The binder covered a mostly helical surface on a DUF4332 domain-containing protein from unclassified Chloroflexota. This surface combined two helical stretches with an adjoining loop and mixed aromatic, aliphatic and charged side chains. The binder was an antibody Fv, with its heavy chain (HC) and light chain (LC) each numbered sequentially rather than by an antibody scheme.

Target sequence: MEIVLELVKLSDLARLPGVMGIRARLYYAAGIDSVEKMAGSEPQALLRLTADFVGWTGFEGIPPLPKEVSSTIANARKLPKVVEW

Starting Fv: VH: QVQLQQSGGGSVKPGGSLKLSCSASGFTDDNYLNSWVRQTPEKRLEWVASMSKSGLTYYPDTVKGRFTISRDTVKNIVYLQMSSLRSEDTAMYYCVRFKTGKDYWGQGTTVTVSS VL: DVLLTQTPLSLPVSLGEQASISCRSSQSLLLSDGNNYLEWYLQKPGQSPKLLIYKASNRLSGVPDRFSGSGSGTDFTLKISRVEAEDLGIYYCFQLLVGPPTFGGGTKLEIK

Computed backbone of the complex, before any changes:
Amino acid sequence: MEIVLELVKLSDLARLPGVMGIRARLYYAAGIDSVEKMAGSEPQALLRLTADFVGWTGFEGIPPLPKEVSSTIANARKLPKVVEW
Amino acid sequence: QVQLQQSGGGSVKPGGSLKLSCSASGFTDDNYLNSWVRQTPEKRLEWVASMSKSGLTYYPDTVKGRFTISRDTVKNIVYLQMSSLRSEDTAMYYCVRFKTGKDYWGQGTTVTVSS
Amino acid sequence: DVLLTQTPLSLPVSLGEQASISCRSSQSLLLSDGNNYLEWYLQKPGQSPKLLIYKASNRLSGVPDRFSGSGSGTDFTLKISRVEAEDLGIYYCFQLLVGPPTFGGGTKLEIK
Repeated sequence: MEIVLELVKLSDLARLPGVMGIRARLYYAAGIDSVEKMAGSEPQALLRLTADFVGWTGFEGIPPLPKEVSSTIANARKLPKVVEW
Repeated sequence: QVQLQQSGGGSVKPGGSLKLSCSASGFTDDNYLNSWVRQTPEKRLEWVASMSKSGLTYYPDTVKGRFTISRDTVKNIVYLQMSSLRSEDTAMYYCVRFKTGKDYWGQGTTVTVSS
Repeated sequence: DVLLTQTPLSLPVSLGEQASISCRSSQSLLLSDGNNYLEWYLQKPGQSPKLLIYKASNRLSGVPDRFSGSGSGTDFTLKISRVEAEDLGIYYCFQLLVGPPTFGGGTKLEIK
């Protein structure tokens, strides 16, 4: 079920400090759909990805900031591995 | 006046290669997702490549490894290098600059892949 | 990838009648800024697709007010209040929000 999978992925992202429902949807839409993907991200690459995404979509919010991105990635790398199927 | 002018295209045999070009003029903003979209004979629109403002590239699995999007930022040209072409790649190919509310399409160029 | 399902696939109408085209998205297109990131295109024979509606309900400049878009989240509708001959062609819904750009399968608007 596509809707159930989306909710699971958004809930996974929301485990990260500062990635609330609003921010989780932004990262999910931009293609970062799991804590594992976030943990594997390079900070400058994620910044480019999100800035480009906001640019072409015309999203009226503020893109993730440099310190926010670095902290989010660092927090993703600290979370215990969860074996999920 | 904003314009996307395409060139390239044509007929090739399976396994062949083609390079499409898309020249842009009149744009004052670079916050677009530069893309190639093809239209099949059945009139389905299929995305095949994108490049973001910062140069990130994206491809569907159907063309990944065979198609390459690239650009010349000085000349304002976007390219699609196509290799290992198959009959199912036969389509009208459009270059498109996507930005919500400001999508611009080229005129299209036909690519035919047949024996 | 987001799947956009359009119905109907073919829509025969008489001139002057109302037409209604549905687009359903497999994922929500509503973001936290309150906008629905769905667009509508018309492709007339021999032409490139042309954008009509963006963010679900905003008409581009020059698009007649007989065109209206509505919907939110996953369900969207394009209505044409009085179909004219120049409205004939194939209509596509389109999203650029989630993952790669994706298009609906198209709805051919044609004379009965």

All structures and binding outcomes here were predicted by computation, and none was measured. In the starting model, the HC lay against target residues from R48 to T57, while the LC reached from the helix carrying I22 to A29 across to the loop ending at E60. Each mutant was built on and compared with the baseline, the best design up to that point, which was initially the starting Fv.

## Mutant 1: HC Y32P, LC K55E

HC Y32P with LC K55E was predicted to be strongly deleterious, and the baseline was kept. HC Y32 had only grazed target W56, but LC K55 had formed a salt bridge with target E60 and a hydrogen bond to the backbone of G58. The mutant could not be placed confidently on the target. Glutamate may have turned attraction to E60 into repulsion, while proline may have distorted CDR-H1.

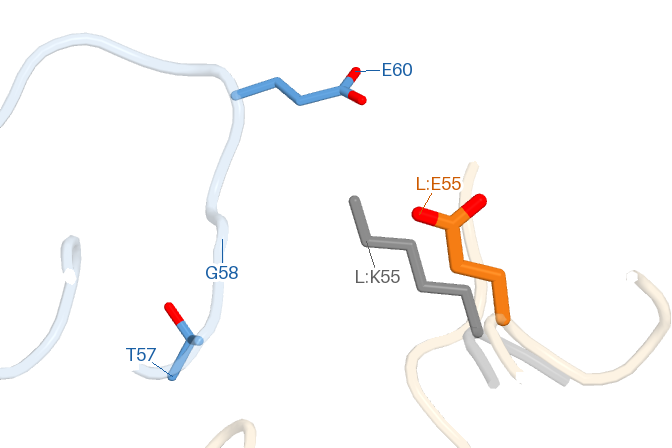
LC K55E laid onto the baseline pose near target T57, G58 and E60, with the old side chain gray, the new one orange and target residues blue. Here and below, any dashes link polar atoms that lie close in one sampled model; only those that persist from model to model count as bonds in the text.

## Mutant 2: HC N31L/S54E

HC N31L/S54E was predicted to destabilize the complex severely and was discarded. HC N31 had rested on target G55. HC S54 had packed against target R48 and hydrogen-bonded to D52 through both backbone and side chain. No reliable pose emerged. Glutamate cannot donate the serine's hydrogen bond and would bring negative charge toward D52, a plausible cause, although N31L may have contributed.

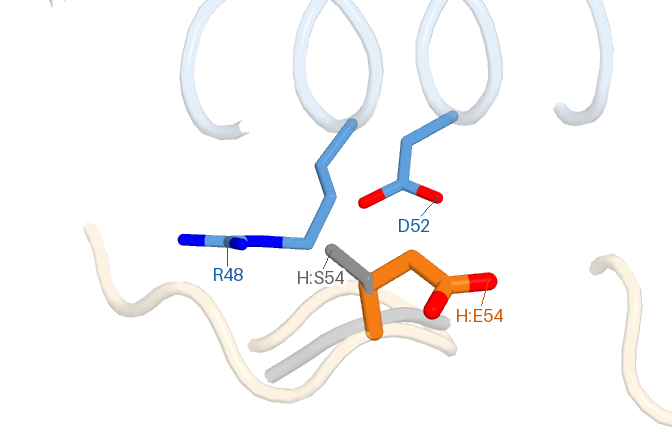
HC S54E laid onto the baseline pose beside target R48 and D52.

## Mutant 3: HC T100S, LC Y37W

The prediction for HC T100S with LC Y37W was deleterious, leaving the baseline in place. Both original residues had packed on target T57, and HC T100 had also hydrogen-bonded to the backbones of target W56 and T57. The mutant's binding mode was uncertain. Serine retains a hydroxyl but lacks threonine's methyl group, and tryptophan is bulkier than tyrosine, so either could have upset the fit around T57.

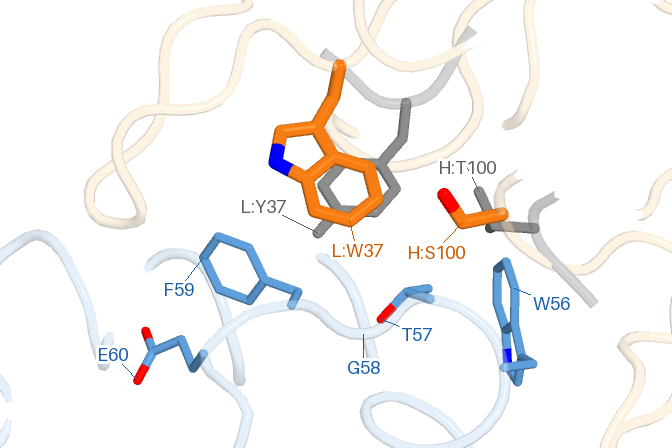
LC Y37W and HC T100S near target W56, T57, G58, F59 and E60.

## Mutant 4: HC L56S, LC L31Y

Combining HC L56S with LC L31Y was predicted to be highly deleterious, and neither was retained. HC L56 had lain against target L49, and LC L31 against target R25 and F59. With no trustworthy pose, the explanation remained tentative: serine would offer little nonpolar surface to L49, and tyrosine might not fit the space that leucine had filled.

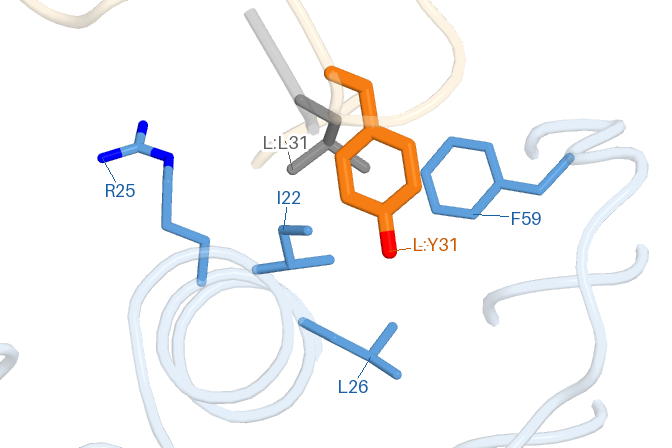
LC L31Y among target I22, R25, L26 and F59.

## Mutant 5: HC L33H

HC L33H alone was predicted to destabilize the complex greatly, so the baseline stood. The leucine, in CDR-H1, had packed against target W56, and the histidine mutant had no convincing pose. Because this was a single mutation, the effect could be assigned to this position. The indole of W56 probably needed a well-fitting nonpolar neighbor, which a flat, polar imidazole could not supply.

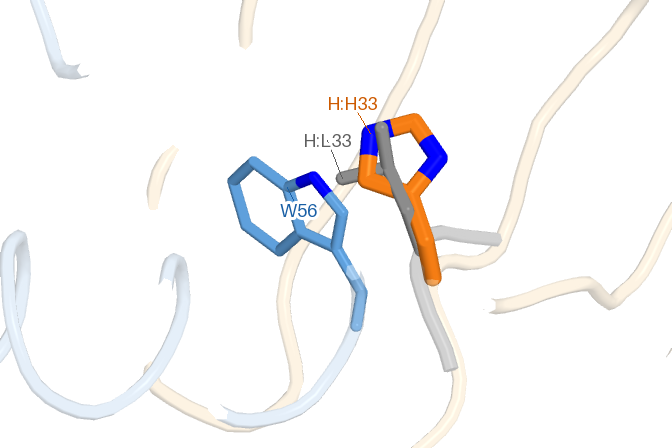
HC L33H laid onto the baseline pose next to target W56.

## Mutant 6: LC S28D

A deleterious effect was predicted for LC S28D, and it was dropped. Serine and aspartate both made only marginal contact with target E6 and R25. Elsewhere, LC Q27 lost its hydrogen bond to target Y28, and LC L97 lost its packing on target A29. A carboxylate near E6 may have been unfavorable enough to shift the LC loops, despite the positive R25 nearby.

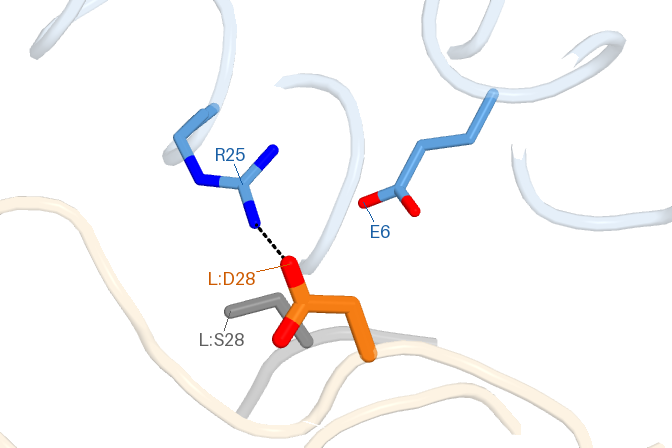
LC S28D near target E6 and R25.

## Mutant 7: HC Y58N, LC Q27K/Y37S/L97W

HC Y58N together with LC Q27K/Y37S/L97W was predicted to destabilize the complex and was set aside. HC Y58 had brushed target L49 and W56. On the LC, Q27 had hydrogen-bonded to target Y28, Y37 had packed on T57, and L97 on A29 and F53. The mutant lacked a dependable pose. Removing two aromatic rings, enlarging a leucine and replacing a hydrogen-bonding amide offered several explanations that could not be separated.

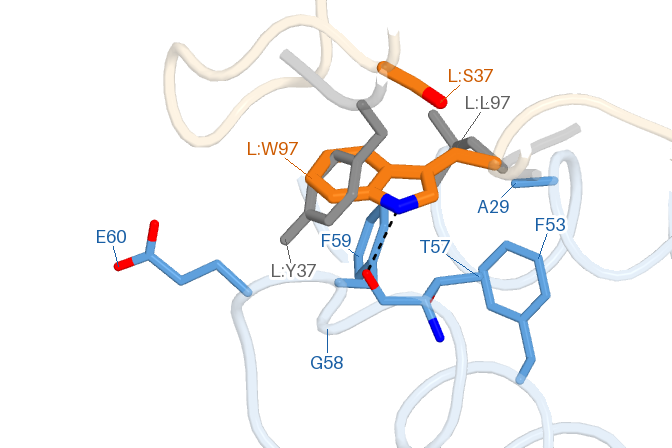
LC L97W and Y37S with target A29, F53, T57, G58, F59 and E60.

## Mutant 8: HC L56F, LC L30Y

HC L56F with LC L30Y was predicted to be beneficial, and the pair entered the baseline. Where HC L56 had packed only on target L49, phenylalanine covered A45, R48 and L49. LC residue 30 merely skimmed target R25, both before and after. The broad phenyl ring seemed well suited to the nonpolar patch along this helix, including the aliphatic part of R48, but neither mutation was tested alone.

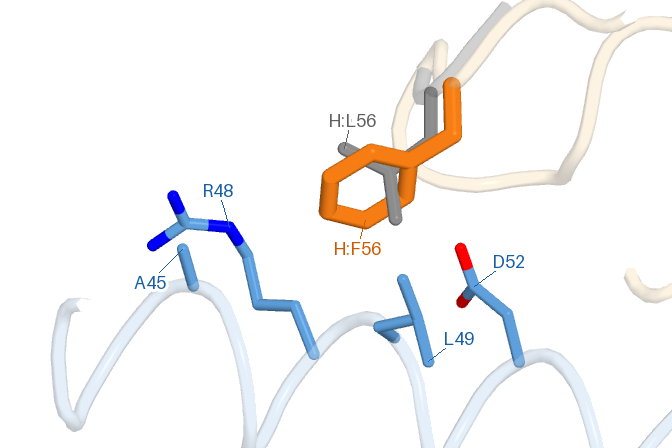
HC L56F beside target A45, R48, L49 and D52.

## Mutant 9: LC S28Y

LC S28Y was predicted to stabilize the complex and was carried forward. Serine had hardly reached the target, whereas tyrosine packed on target I3 and R25 and made a backbone hydrogen bond to E6. LC S26 also gained contact with target E2, LC L31 with F53, and LC L97 with T57 as it lost A29. Unlike the short, charged aspartate tried here earlier, a large neutral ring could apparently extend the interface onto the target's N-terminal helix.

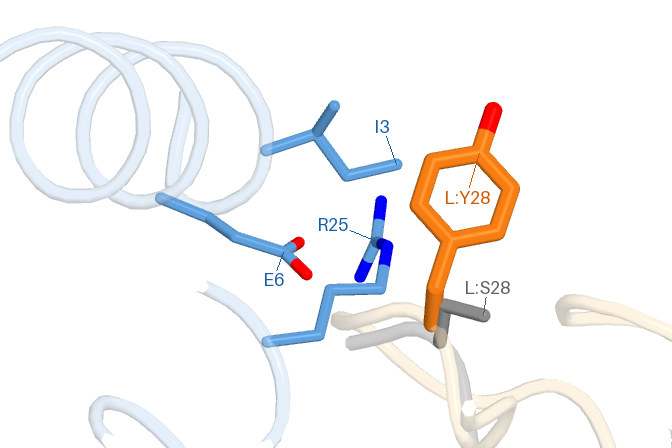
LC S28Y with target I3, E6 and R25.

## Mutant 10: HC K53L/F98M

HC K53L/F98M was predicted to be neutral, and the baseline did not change. HC residue 53 stayed at the fringe of target D52, and HC residue 98 at the fringe of target W56. Neither the old nor the new side chains engaged the target closely, which probably explained the tolerance.

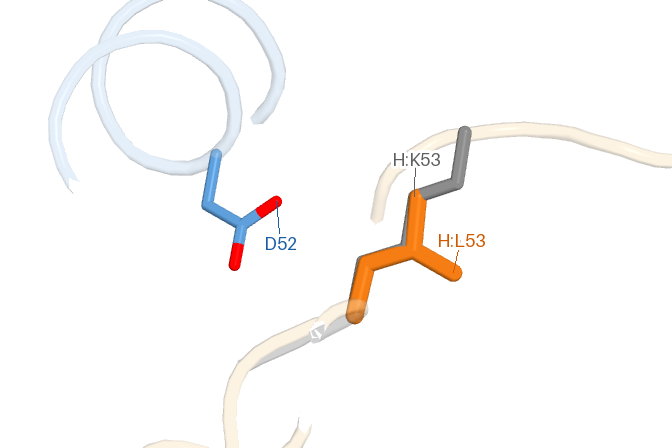
HC K53L near target D52.

## Mutant 11: HC S54K/K99L, LC Y28W/D33R

The combination of HC S54K/K99L and LC Y28W/D33R was predicted to be severely deleterious and was not adopted. HC S54 had hydrogen-bonded to target D52, and HC K99 had packed on W56. LC Y28 had contacted target I3, E6 and R25, and LC D33 had lain against F59 and E60. No pose could be assigned with confidence. Lysine and arginine looked complementary to D52 and E60 in charge, but their length may have disrupted close contacts. The other two mutations could equally have been responsible.

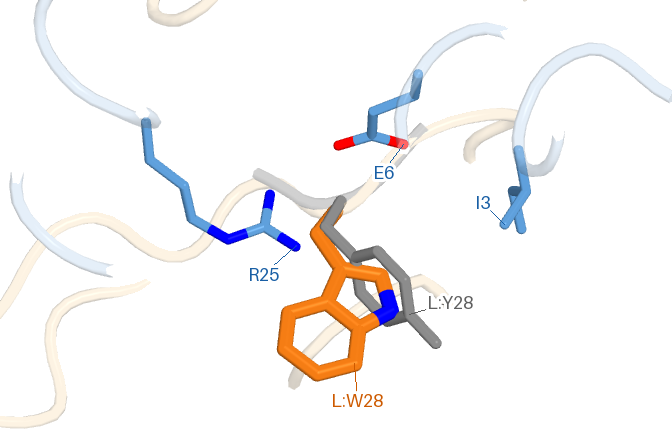
LC Y28W laid onto the baseline pose near target I3, E6 and R25.

## Mutant 12: HC K53L

On its own, HC K53L was predicted to be neutral and was not kept. Leucine, like lysine, made only glancing contact with target D52. Removing the positive charge had little apparent cost, suggesting that proximity to an acidic residue had not amounted to a useful salt bridge.

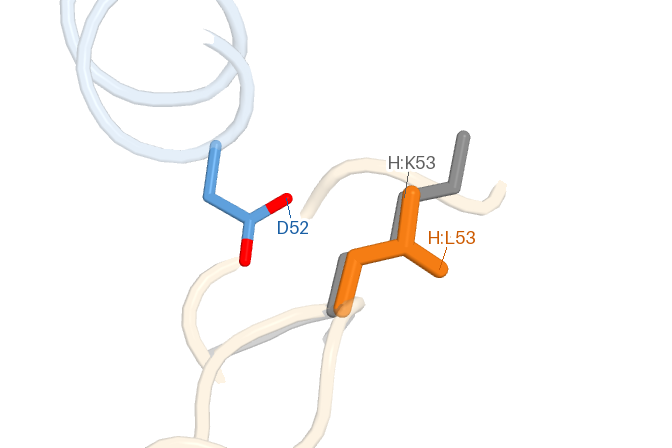
HC K53L alongside target D52.

## Mutant 13: HC N34S/F98M, LC D33E/P100L

HC N34S/F98M with LC D33E/P100L was predicted to be beneficial, and all four joined the baseline. LC D33 had packed on target F59 and E60 and hydrogen-bonded to the E60 backbone, at the price of bringing two negative charges together. LC E33 made no persistent target contact. Neither did HC residue 34 or LC residue 100, before or after, and HC residue 98 remained marginal to target W56.

Elsewhere, HC Y58 gained packing on target W56, while LC Y28 lost its packing on target R25, LC L31 its packing on F53, and LC N35 its hydrogen bond to E60. Relief of charge repulsion may have helped, but the contacts did not clearly explain the gain or single out a mutation.

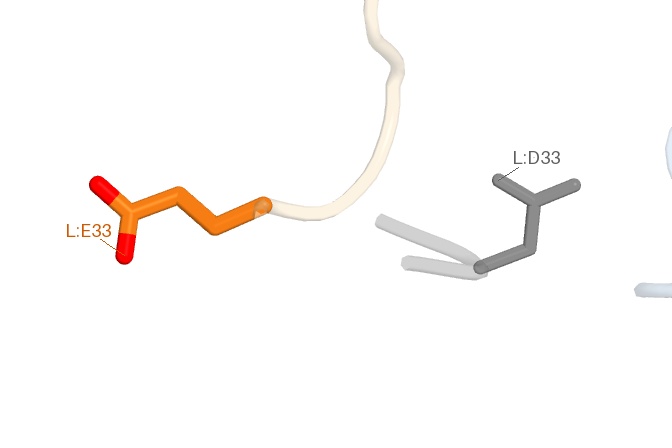
LC D33E, with the old binder laid onto the new pose and no target residue close enough to be drawn.

## Mutant 14: HC L33G, LC Y30V

Marked destabilization was predicted for HC L33G with LC Y30V, and the baseline was retained. Glycine gave up the leucine's packing on target W56. LC Y30 had by now settled against target R25, which valine scarcely reached. HC F56 also lost contact with target A45, LC S26 with E2, and LC Q27 with E6. New packing of LC L31 on target F53, and of LC L97 on A29 and F53, did not compensate. The result agreed with HC L33H in suggesting that W56 needed the leucine, although Y30V may have shared the cost.

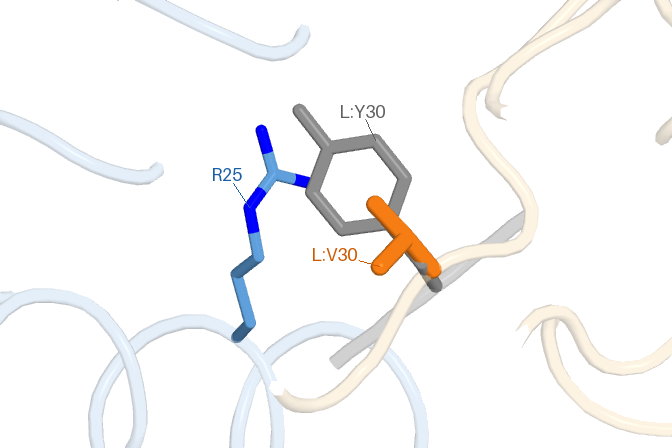
LC Y30V next to target R25.

## Mutant 15: HC S52I/S54P, LC Y28D/L96Q

HC S52I/S54P with LC Y28D/L96Q was predicted to be strongly deleterious and was discarded. Both HC serines had hydrogen-bonded to target D52. LC Y28 had packed on target I3 and E6, and LC L96 on W56. The mutant's placement was unreliable. Isoleucine lacks a hydroxyl, and proline lacks both a hydroxyl and a backbone NH, so D52 probably lost its partners. Aspartate near E6 and polar glutamine beside W56 may have added to the damage.

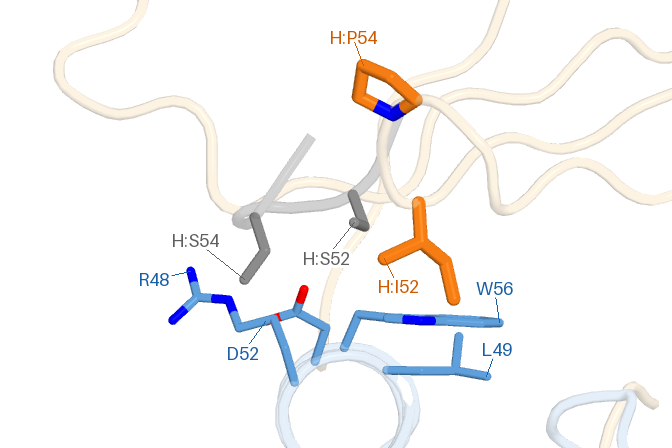
HC S52I and S54P with target R48, L49, D52 and W56.

## The final design and what the target wants

The best design was mutant 13, which carried HC N34S/L56F/F98M and LC S28Y/L30Y/D33E/P100L. It had a confidently modelled interface and was predicted to bind far better than the starting Fv.

Final Fv: VH: QVQLQQSGGGSVKPGGSLKLSCSASGFTDDNYLSSWVRQTPEKRLEWVASMSKSGFTYYPDTVKGRFTISRDTVKNIVYLQMSSLRSEDTAMYYCVRMKTGKDYWGQGTTVTVSS VL: DVLLTQTPLSLPVSLGEQASISCRSSQYLYLSEGNNYLEWYLQKPGQSPKLLIYKASNRLSGVPDRFSGSGSGTDFTLKISRVEAEDLGIYYCFQLLVGLPTFGGGTKLEIK

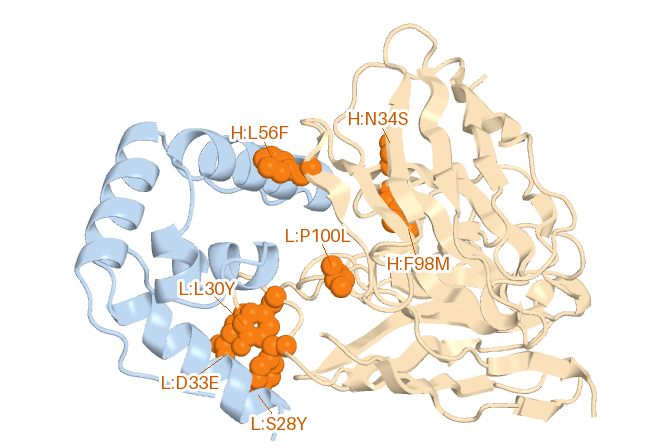
The whole final complex, with the target pale blue, the binder pale orange and side chains that differ from the start shown as orange spheres.

The predictions favored close packing around target W56, supplied by HC L33, S52, Y58 and K99 and by LC L96, with HC T100 hydrogen-bonding to the adjacent target backbone. The clearest requirement was leucine at HC 33, where histidine alone was strongly deleterious in the model. Target D52 appeared to want small hydrogen-bond donors at HC 52 and 54, although those serines were only ever changed alongside other residues.

At the edges, the predictions favored aromatic rings. Tyrosine at LC 28, against target I3 and E6, was the one gain isolated by a single mutation. Phenylalanine at HC 56, over target A45, R48 and L49, and tyrosine at LC 30, on R25, were favored as a pair. The modelled interface also retained LC Q27 on target Y28, LC L31 on R25 and F59, LC Y37 on T57, and a backbone hydrogen bond from LC G99 to A29. HC 53 tolerated leucine, and the final design needed no steady contact with target E60.

The predictions argued against aspartate at LC 28 and against polar or missing side chains at HC 33. Less firmly, they argued against long charged residues or proline at HC 54, and against acidic side chains pointing toward target D52 or E60.